# Side-chain replacements in an antibody Fv modelled against YbeY

## The starting design

The starting design was an antibody Fv directed at the endoribonuclease YbeY from Eubacteriales.

Target sequence: MTLFIENELEEAVPEEVRAWMEASVQAVCDYVECPYDYEVGITVTDNAGIRELNLEHRGKDTPTDVLSFPMTAYPEPGDFALLEEDTEAFNPDTGELVLGDMVLSLEKAKEQAEDYGHSLEREVSFLVVHSMLHLFGYDHEEPRQEERMLQAQKEVLARMGVGR

Starting Fv: VH: EVQLVESGGGLVQPGRSLRLSCTTSGFTFGISIMSWFRQAPGKGLEWVGFILLDVIDETAEYAAFVKGRFTISRDDSRSIAYLQMTSLKPEDTAVYYCSRKPYLDNEKDYWGQGTLVTVSS VL: DILMTQTPLSLSVTPGQPASISCKSSQSRKKKNGNNKYYWYLQKPGQSPQLLIYENTIPASGVPERFSGSGSGTDFTLKIRRVEAEDVGVYYCMQHRGGEYTFGQGTKVEIK

Every structure, and every gain, loss or tie in binding, was computed rather than measured. Binder residues carry H: (heavy) or L: (light) and are numbered sequentially along each chain; unprefixed residues belong to the target.

The heavy chain lay across a largely helical surface. CDR-H1 met H140 and E146, while CDR-H2 and CDR-H3 covered Y116 and F126. The light chain faced the charged helix running from K108 to D115. Each subsequent design was built on the running best and compared with it.

## The heavy-chain loops

The predicted binding outlook for H:T28H+H:I33K was strongly negative. In CDR-H1, H:T28 had hydrogen-bonded to the H140 backbone and H:I33 had rested against Y116. The variant could not be placed reliably, so the cause remained uncertain, although a charge beside that ring may have been costly.

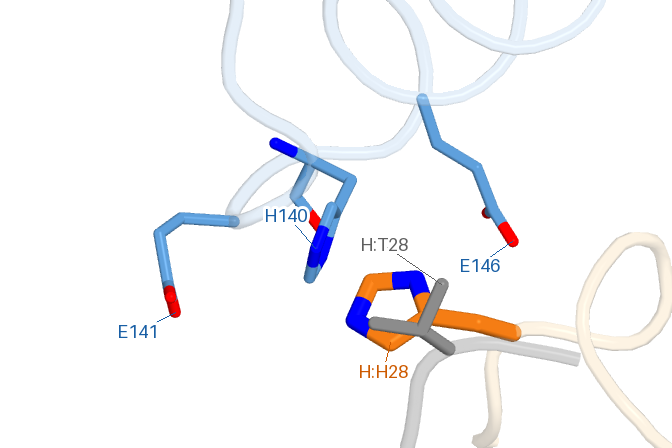
H:T28H near H140, E141 and E146, with the old side chain gray, the new one orange and target residues blue. Throughout, dashed lines are the polar contacts of just the one model drawn; the text follows the consensus of the predictions, so the two can differ.

Given H:I31N+H:L52N, the binder was predicted to bind more readily, and this became the running best. Nonpolar contacts with H140 and Y116 gave way to hydrogen bonds, from H:N31 to E146 and from H:N52 to the Y116 backbone. These amides apparently outweighed the hydrogen bonds lost at H:T28 and H:G30.

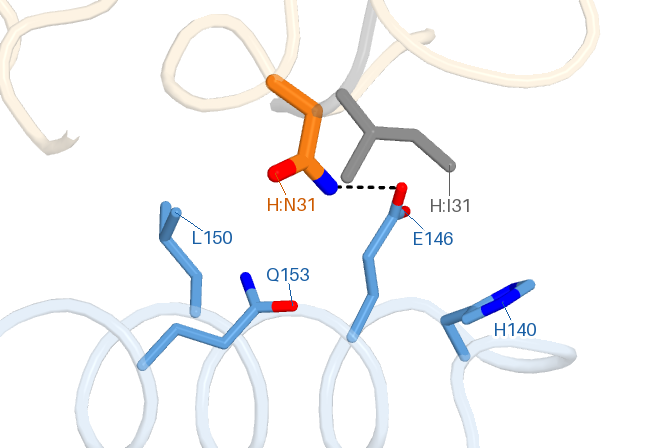
H:I31N with H140, E146, L150 and Q153.

The H:Y103F+H:D105P variant seemed, in the model, to bind far less strongly than the running best. In CDR-H3, H:Y103 had nestled among Y116, H118, E123 and F126, hydrogen-bonding to H118 and E123; H:D105 had no stable partner. No dependable pose emerged. Either removing the hydroxyl or constraining the loop with proline could have been responsible.

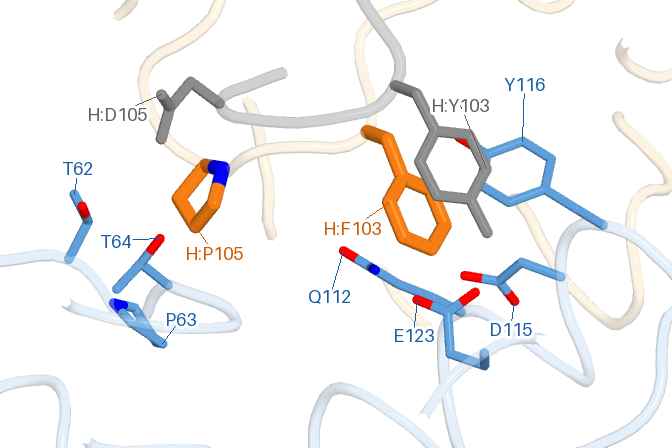
H:Y103F+H:D105P laid onto the earlier design's pose, with target residues including Y116 and E123.

Introducing H:V55I+H:K108S left predicted binding about steady, and neither replacement was kept. The larger H:I55 still lay against F126 and K154, but traded Q153 for L150 and lacked the valine's backbone hydrogen bond to R122. Heavy position 108 made no lasting contact in either form.

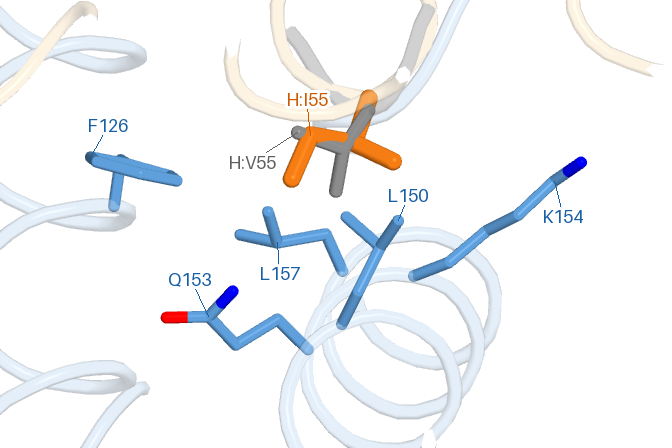
H:V55I with F126, L150, Q153, K154 and L157.

With H:N52F+L:G98Y, the modelled binder held the target less firmly. The phenylalanine leaned on Y116 and H118 but could not supply the asparagine's hydrogen bond, and H:F50 lost contact with Y116. In CDR-L3, tyrosine pressed against E114, which glycine had only grazed. The added rings seemed a poor exchange for polar pairing.

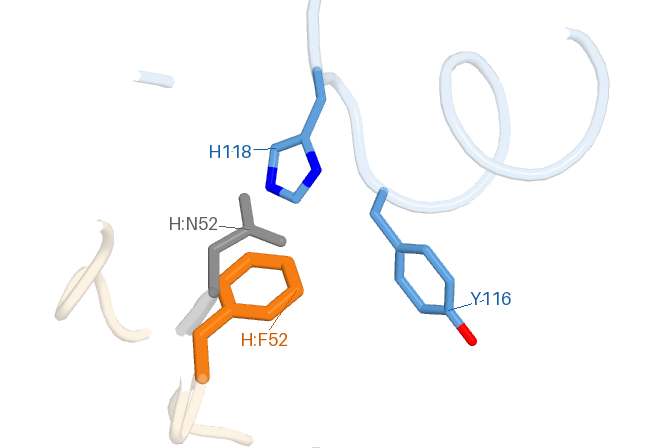
H:N52F beside Y116 and H118.

For H:D54S+H:Y103Q, the computed outlook was sharply unfavorable, and no trustworthy pose was found. Serine removed the charge that had paired with K154, while glutamine removed the ring seated between Y116 and F126. Either loss could have mattered.

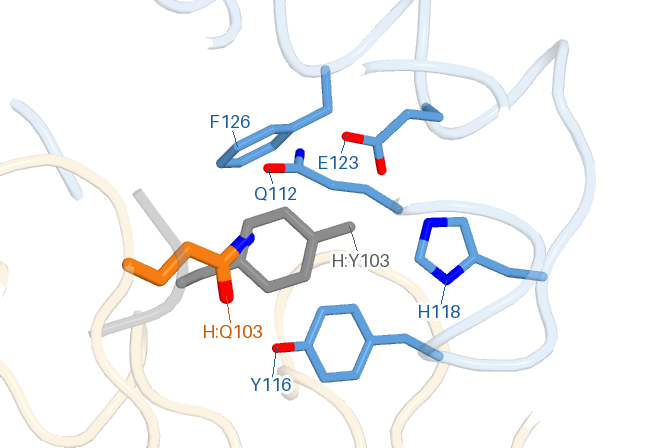
H:Y103Q laid onto the earlier design's pose, with Q112, Y116, H118, E123 and F126.

Carrying H:I56L+H:D57G, the binder was expected to bind far more readily, and it became the running best. H:L56 kept the isoleucine's contacts with H118 and F126, and packed against R122 in place of a backbone hydrogen bond. Position 57 remained marginal, but H:N52 gained a hydrogen bond to H118 and H:T59 one to the G117 backbone. Leucine's shape, glycine's flexibility or both may have let CDR-H2 settle.

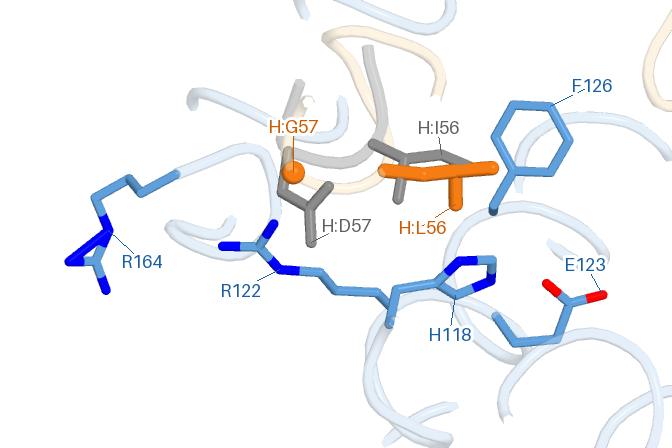
H:I56L+H:D57G with H118, R122, E123, F126 and R164.

## The helical face and the light-chain edge

The H:L56R+L:N35D variant appeared to bind much more weakly in the prediction and had no reliable pose. Arginine put a positive charge where leucine had fitted against R122 and F126. In CDR-L1, aspartate put a negative one where asparagine had brushed the target's E107 and E111. Repulsion was plausible at both sites.

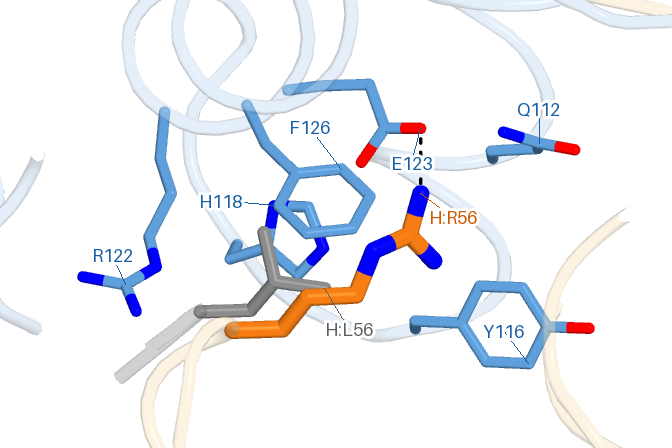
H:L56R with target residues including H118, R122 and F126.

Introducing H:V55I+L:Y101R gave tighter predicted binding and a new running best. H:I55 extended the valine's contacts with F126 and K154 to L157. In CDR-L3, tyrosine had scarcely reached Y116, whereas L:R101 formed a salt bridge with D115 and hydrogen-bonded to its backbone. L:H96 also bonded to D115, although L:K37 lost its salt bridge there. The earlier tie involving H:V55I pointed toward the arginine, but that design had a different background.

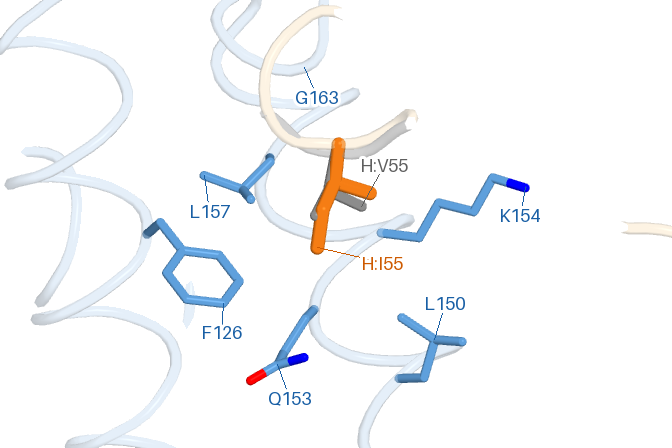
H:V55I with target residues including F126, K154 and L157.

With L:G34I+L:I58N, the modelled binder held the target about as firmly, and the running best stood. L:I34 only skimmed E114, where glycine had made no stable contact. In CDR-L2, L:N58 replaced packing on T62 with a hydrogen bond, suggesting that this loop residue accepted either kind of partner.

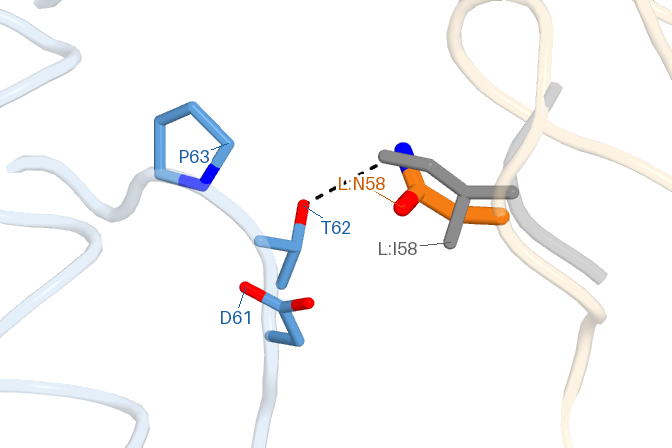
L:I58N with D61, T62 and P63.

## Around Y116 and its neighbors

The predicted outlook for H:I33R+L:Y39D was markedly negative. Arginine lay against Y116 as isoleucine had, but H:K101 and H:Y103 both lost contact with that ring. L:D39 gave up the tyrosine's faint contact with D115. Crowding around Y116, or an acid introduced near D115, may have unsettled the site.

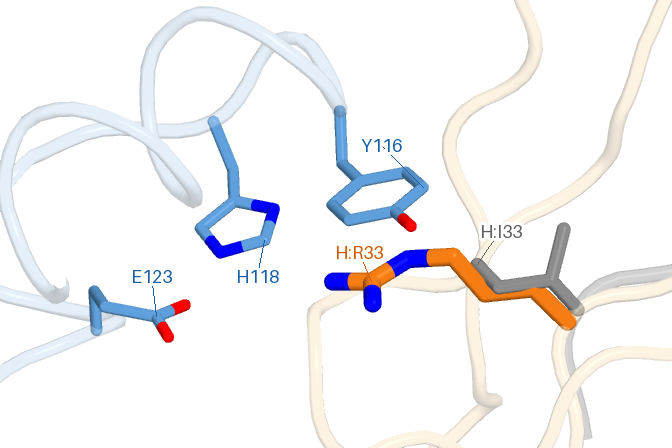
H:I33R with Y116, H118 and E123.

Bearing H:N31A+L:G98L, the binder was predicted to bind less readily. Alanine touched L150 but forfeited the hydrogen bond to E146. Leucine packed against E114, which glycine had barely reached, while L:H96 and L:R101 lost their bonds to D115. As with L:G98Y, bulk here accompanied a decline, though neither replacement was tested alone.

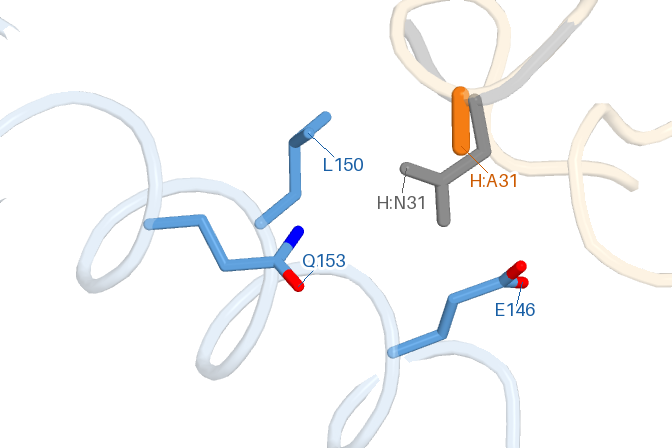
H:N31A with E146, L150 and Q153.

The H:D54E+H:K101Q variant seemed, by computation, to bind far less strongly than the running best. The longer acid switched its salt bridge from R164 to K154, and glutamine only grazed Y116, on which lysine had rested. L:H96 lost its hydrogen bond to D115 and L:R101 its salt bridge, so the disturbance apparently spread to the light chain.

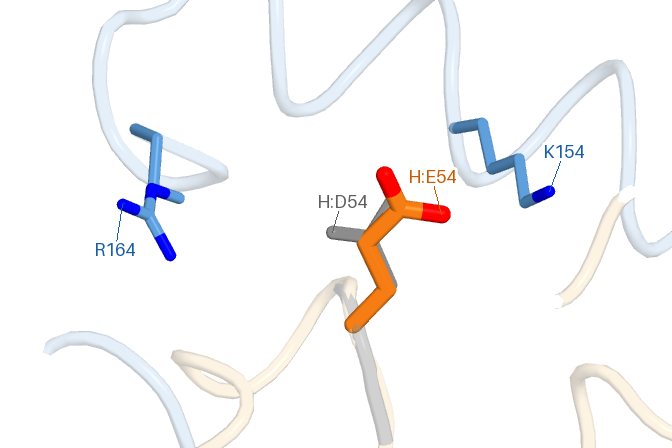
H:D54E with K154 and R164.

Introducing H:K101Q+L:G98L produced much looser predicted binding. Neither new side chain kept a stable contact, and H:Y103 lost its hold on H118 and its packing on E123, despite new bonds from H:D105 to H130 and H140. Both designs containing H:K101Q fell steeply, suggesting that the lysine helped support the site around Y116.

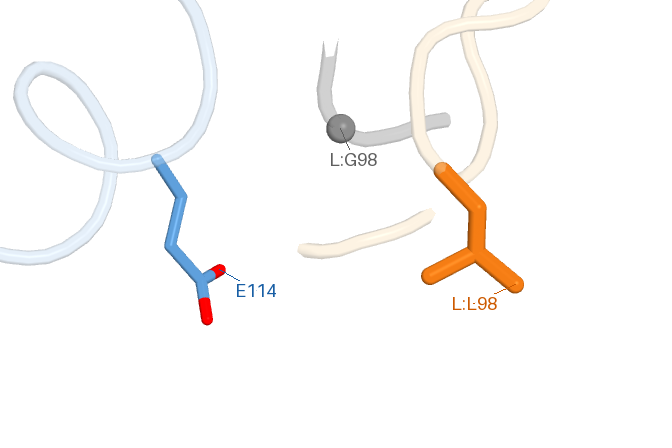
L:G98L beside E114.

With H:Y103S+H:E107T, the modelled binder held the target far less firmly. Serine retained none of the tyrosine's contacts, and threonine lost the glutamate's salt bridge to K60. New contacts from H:T59 and H:D105 did not appear to compensate. Every design replacing H:Y103 had fared poorly, consistent with a need for both ring and hydroxyl, although each carried a second replacement.

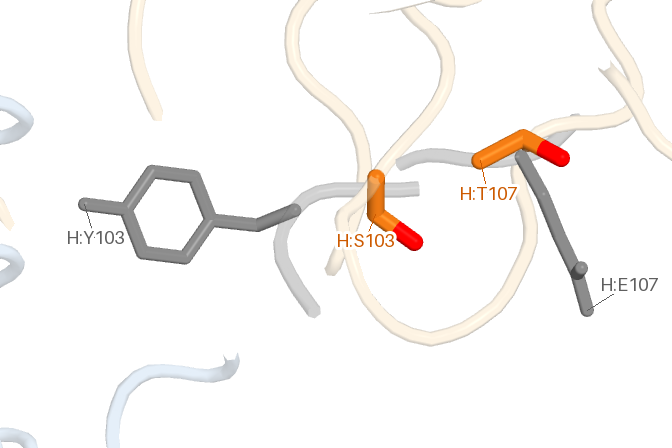
H:Y103S+H:E107T, with the old binder laid onto the new pose and no target residue close enough to be drawn.

## The preferred interface

The best design overall carried H:I31N+H:L52N+H:V55I+H:I56L+H:D57G+L:Y101R. It was predicted to bind far better than the starting design, with a confidently modelled interface.

Final Fv: VH: EVQLVESGGGLVQPGRSLRLSCTTSGFTFGNSIMSWFRQAPGKGLEWVGFINLDILGETAEYAAFVKGRFTISRDDSRSIAYLQMTSLKPEDTAVYYCSRKPYLDNEKDYWGQGTLVTVSS VL: DILMTQTPLSLSVTPGQPASISCKSSQSRKKKNGNNKYYWYLQKPGQSPQLLIYENTIPASGVPERFSGSGSGTDFTLKIRRVEAEDVGVYYCMQHRGGERTFGQGTKVEIK

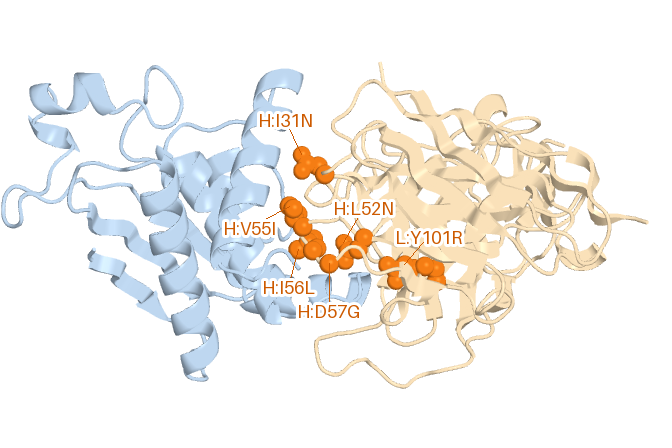
The final complex, with the target pale blue, the binder pale orange and side chains that differ from the start as orange spheres.

Because replacements came in pairs, preferences at single positions remained inferences. The predictions favored a core built on Y116, H118, E123 and F126, with tyrosine at H:103 providing both packing and hydrogen bonds. H:I33, H:F50 and H:K101 surrounded Y116, while aliphatic side chains at H:55, H:56 and H:104 covered F126, with glycine following at H:57.

Around this core, they favored matched polar partners: asparagine at H:31 for E146, asparagine at H:52 for H118 and the Y116 backbone, and arginine at L:101 for D115. Aspartate at H:54 and glutamate at H:107 paired with R164 and K60. The models disfavored designs that replaced H:Y103 or H:K101, put positive charge at H:33 or H:56, added acids facing E111 or D115, or placed bulk at L:98.